Interviewer: The target is an archaeal nucleotidyltransferase family protein: MMYYGRVLGELNRRKVRYLVAGGIAVNLYGVPRATADLDLLLQPGARNLEKFLGAMRRLGYRPRVPVTFEDITVENLERWKKEKNMKAFSFKNPRVPYEEVDLILDHPLDFGKAYARREVVRAGRITIPLVSLRDLMKLKEHSGRLQDLSDLEALRKVERMRRMAE

The starting minibinder is: SMNDLLAEVREEFVKAMPSKNEKQFEEKLEKKHEELKDSLSEKEVFFLDIFKTALYIIYLQMIQ

Designer: All the structures and binding outcomes here are computed, not measured.

Interviewer: The first candidate is R10S+A54V. What do the original residues touch?

Designer: In the binder's first helix, R10 hydrogen-bonds to the target's G30 backbone and rests on P32. A54, in its third helix, lies against target N27 and L28. The candidate underperforms badly in silico, with no reliable bound structure. Serine may be too short, or valine too bulky, but the pairing hides which matters.

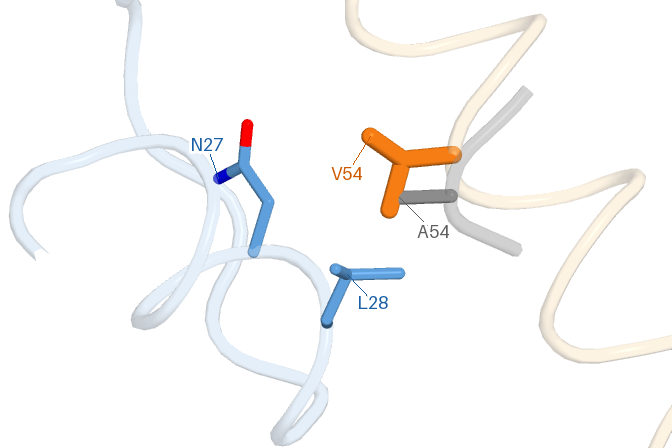
A54V beside target N27 and L28, with the old side chain gray, the new one orange and target residues blue. Only one of the repeated predictions is pictured each time, with dashes for its possible hydrogen bonds; the text goes by what most predictions agree on, which may be fewer bonds.

Interviewer: What about R10Q alone, at that contact with G30 and P32?

Designer: It outperforms the starting design in silico and becomes the baseline. Glutamine keeps both contacts, and binder N3 now touches target R33, though some third-helix packing is lost. A neutral hydrogen-bond donor may suit a loop that already carries an arginine.

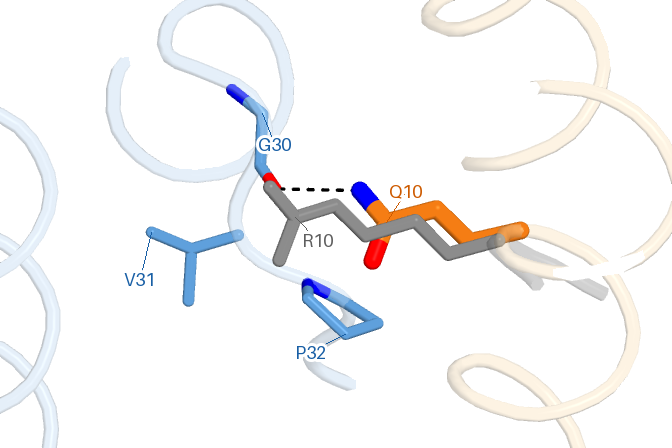
R10Q with target G30, V31 and P32.

Interviewer: In the third helix, F47 covers target A34, T35 and A36. How does F47I fare?

Designer: It ties with the baseline and is not kept. Isoleucine reaches only A34, while its neighbors pick up contacts, including binder I50 with target I24. The aromatic ring seems dispensable.

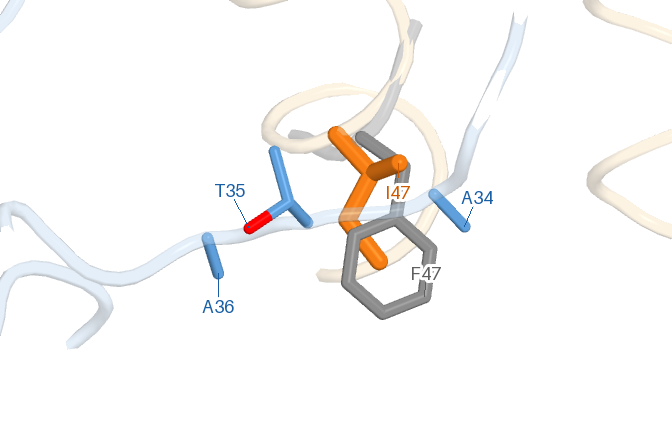
F47I with target A34, T35 and A36.

Interviewer: And L6G+K43F?

Designer: Binder L6 lies across target P32, R33 and A34, and K43 leans on target Y98. The pair underperforms heavily in silico, and the model finds no dependable placement. Glycine removes a hydrophobic side chain and tends to loosen helices, a plausible cause, but K43F could contribute too.

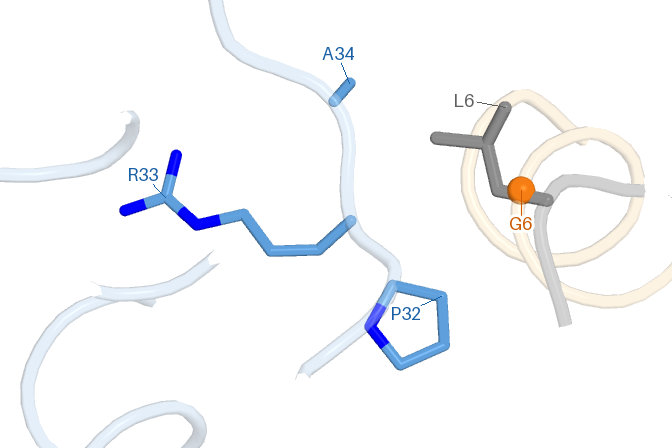
L6G with target P32, R33 and A34.

Interviewer: What does F47W do where phenylalanine meets target A34 through A36?

Designer: It underperforms by a wide margin in silico. Tryptophan touches the same residues, so the contacts don't explain it. Its larger ring may fit awkwardly against the loop.

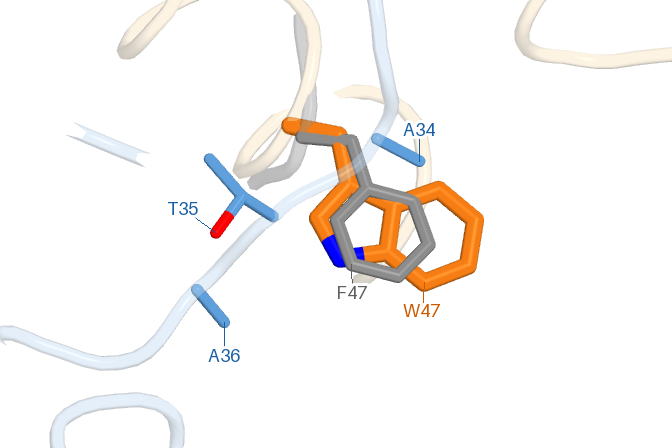
F47W with target A34, T35 and A36.

Interviewer: Binder Q10 bonds to the G30 backbone and touches P32. What happens with Q10K?

Designer: In silico, it underperforms the baseline. Lysine preserves those contacts, but binder N3 loses target R33 and the packing around binder I50 shifts. Both positively charged residues trail glutamine, so charge may be the drawback.

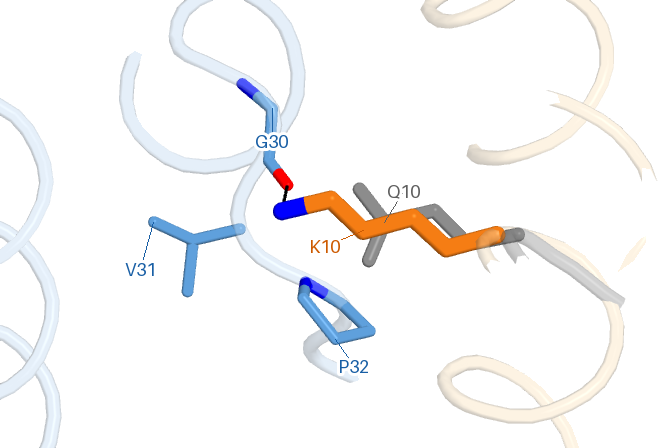
Q10K with target G30, V31 and P32.

Interviewer: How about F46H+F47E?

Designer: Binder F46 sits among target Y3, A36, Y98 and E99, and F47 spans A34 through A36. This pair outperforms in silico and is carried forward. Histidine retains the packing and adds hydrogen bonds to the backbones of A36 and Y98. Glutamate touches only A34, and binder I50 gains target I24, T35 and A36 while losing Y4. A polar ring may satisfy backbone groups that phenylalanine cannot, though neither change is tested alone.

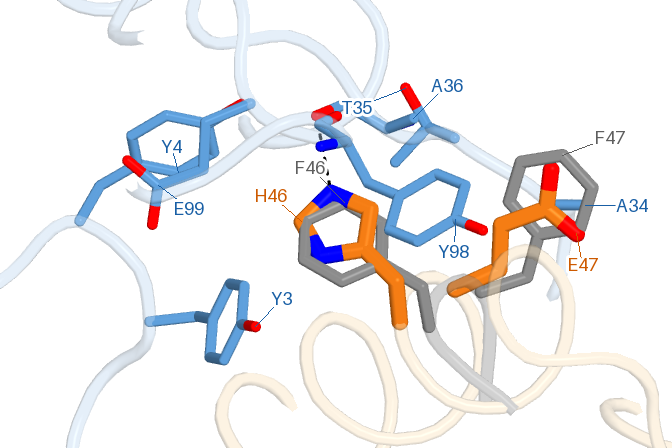
F46H+F47E with target Y3, Y4, A34, T35, A36, Y98 and E99.

Interviewer: Binder A7 touches target P32. What comes of A7K?

Designer: It matches the baseline in silico, so alanine stays. Lysine still touches P32, and its charged tip probably has room to point into solvent.

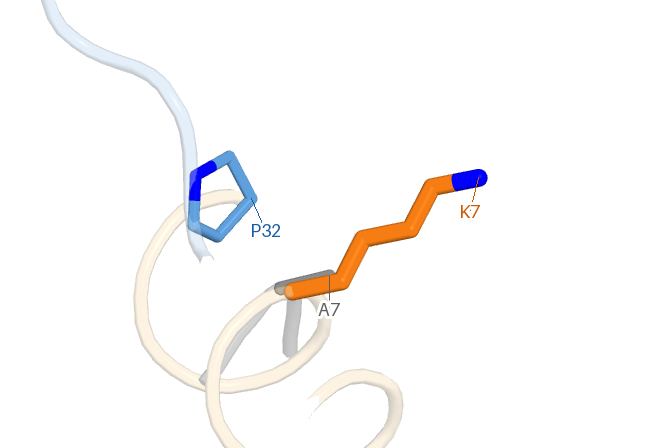
A7K with target P32.

Interviewer: E47D shortens the side chain resting on target A34. What is the prediction?

Designer: It underperforms in silico. Aspartate still reaches A34, but binder H46 loses its bond to the A36 backbone, L6 leaves target P32, and A54 leaves target L28. The charge is unchanged, so glutamate's length or greater preference for helices may be what counts.

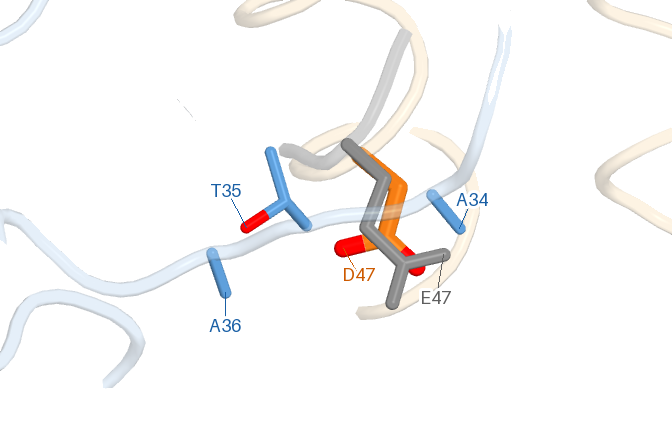
E47D with target A34, T35 and A36.

Interviewer: Next is N3D+I58H. Where do those sit?

Designer: Binder N3 touches target R33 and bonds to the A34 backbone, while I58, late in the third helix, packs against target L28. The candidate underperforms in silico. Aspartate keeps asparagine's contacts, but histidine finds no stable partner, and binder Q61 slips off target V121. That points toward position 58 without isolating it.

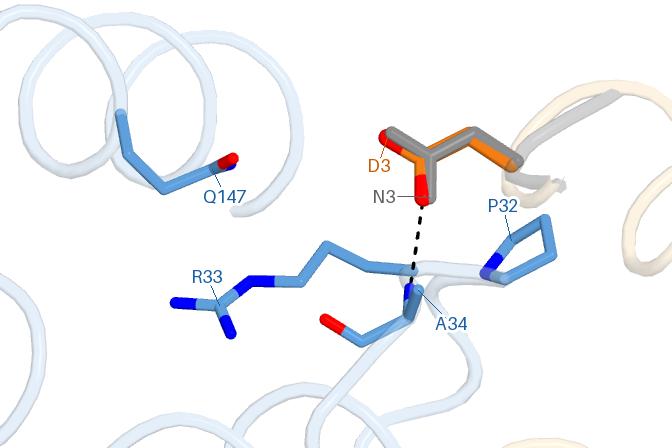
N3D with target P32, R33, A34 and Q147.

Interviewer: Q10R restores the original residue where glutamine meets G30 and P32. How does it do on this baseline?

Designer: Arginine underperforms glutamine in silico. It makes the same direct contacts, and binder F51 gains target V31, but N3 loses target R33, just as with lysine. This supports a preference for a neutral side chain here.

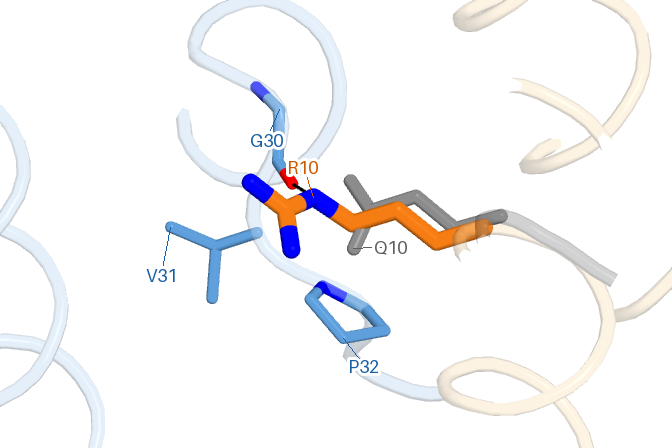
Q10R with target G30, V31 and P32.

Interviewer: What about I50T+A54V?

Designer: Binder I50 nestles among target Y3, I24, T35 and A36, and A54 faces N27 and L28. Together the changes underperform sharply in silico. Threonine loses A36, while valine keeps alanine's partners. Binder L6, H46 and D49 also lose contacts. A polar group may be unwelcome at 50, or valine may wedge the helix away, and the two effects can't be separated.

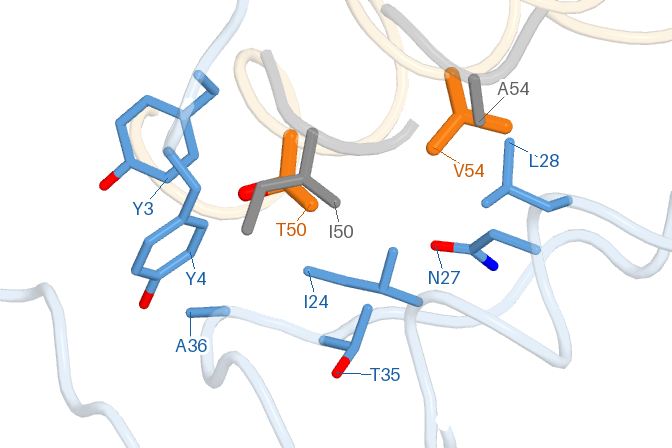
I50T+A54V with target Y3, Y4, I24, N27, L28, T35 and A36.

Interviewer: And E47L+A54I, with E47 on target A34 and A54 on N27 and L28?

Designer: That underperforms severely in silico. Leucine shifts to T35 and A36, isoleucine keeps N27 and L28, and binder H46 loses its hold on A36. Every candidate enlarging A54 falls far behind, which suggests a tight space, although each carries another change too.

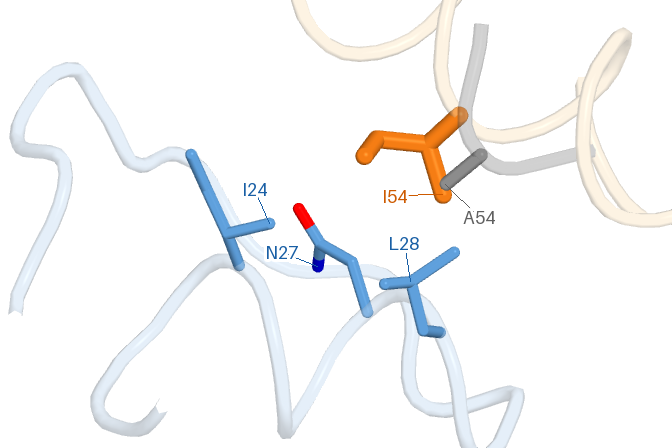
A54I with target I24, N27 and L28.

Interviewer: What does N3E+A7L do in the first helix?

Designer: Binder N3 holds target R33 and the A34 backbone, and A7 touches P32. The baseline stands, as the pair underperforms in silico. Leucine keeps P32 and glutamate keeps R33, but the hydrogen bond to A34 disappears. Since position 7 tolerates lysine, that lost bond is the likelier cause, though leucine isn't cleared.

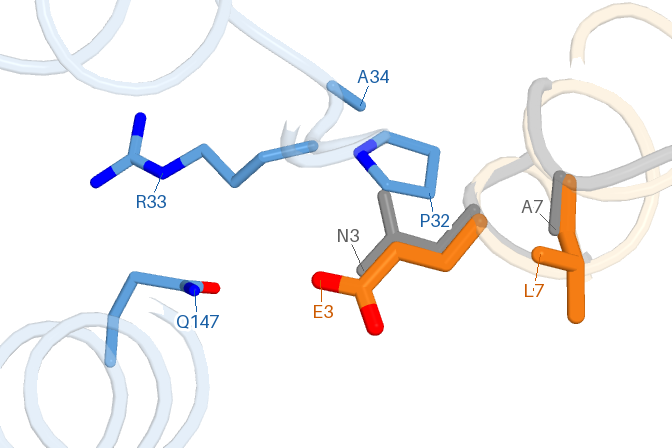
N3E+A7L with target P32, R33, A34 and Q147.

Interviewer: How does H33R+I58R fare?

Designer: Binder H33, in the second helix, makes no lasting contact with the target, and I58 rests on target L28. The candidate outperforms in silico and becomes the baseline. The new arginine at 33 stays off the interface, while R58 keeps L28 and extends to G30. Its long stem may preserve packing that histidine loses there, but H33R could also help through the binder's own fold.

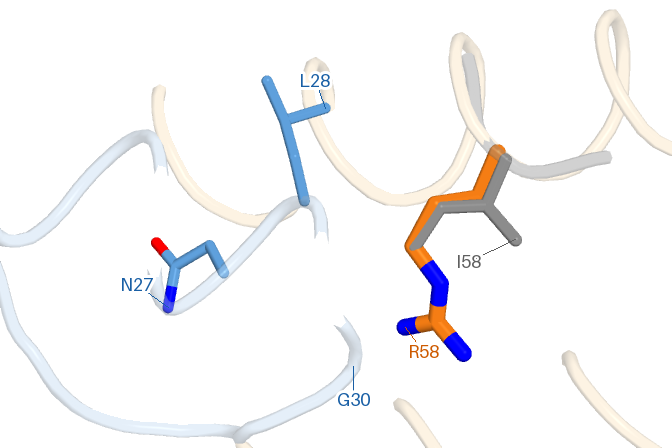
I58R with target N27, L28 and G30.

Interviewer: And K15A+I50V?

Designer: Binder K15 has no regular target partner, while I50 now touches target Y3, Y4, I24, T35 and A36. The result is level with the baseline in silico, and neither change is kept. A15 stays clear of the target, and valine gives up both tyrosines. Binder L6 loses P32, but T53 bonds to the target's Y3 backbone, I57 reaches I128 and L60 reaches A123, which may compensate.

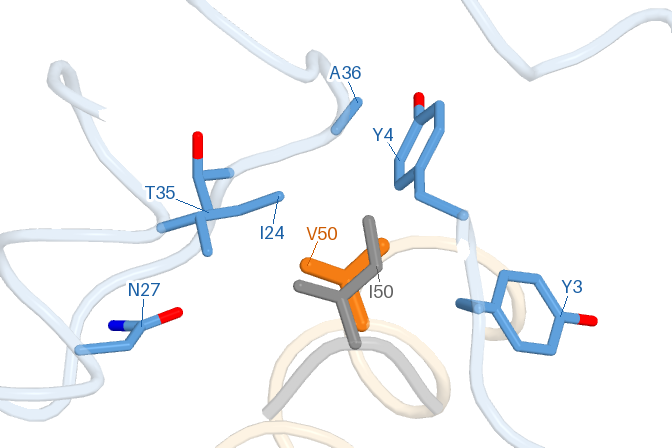
I50V with target Y3, Y4, I24, N27, T35 and A36.

Interviewer: Which design comes out best overall?

Designer: The one carrying R10Q+H33R+F46H+F47E+I58R, which far outperforms the start in silico and has a confidently predicted interface.

Its sequence is: SMNDLLAEVQEEFVKAMPSKNEKQFEEKLEKKREELKDSLSEKEVHELDIFKTALYIRYLQMIQ

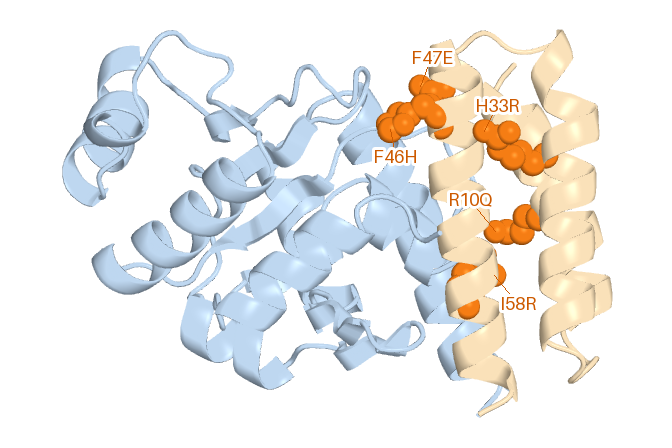
The final complex, with the target pale blue, the binder pale orange and side chains that differ from the start as orange spheres.

Interviewer: What does this target want from a binder?

Designer: The predictions favor two helices gripping the target's loop from G30 to A36. On the binder's first helix, they favor a backbone hydrogen bond from N3, hydrophobic packing from L6, and neutral glutamine at 10 over arginine or lysine. Position 7 accepts alanine or lysine.

On the third helix, they favor histidine at 46, bonding to the target's A36 and Y98 backbones, paired with glutamate at 47. Position 50 seems to suit isoleucine or valine, 54 a small alanine, and 58 a long side chain that can lie along target L28. Binder E42, F51, I57 and Q61 also contribute contacts, but their preferences are untested.

The predictions argue against tryptophan or aspartate at 47. With less certainty, because these changes come in pairs, they also discourage glutamate at 3, glycine at 6, threonine at 50, branched side chains at 54 and histidine at 58.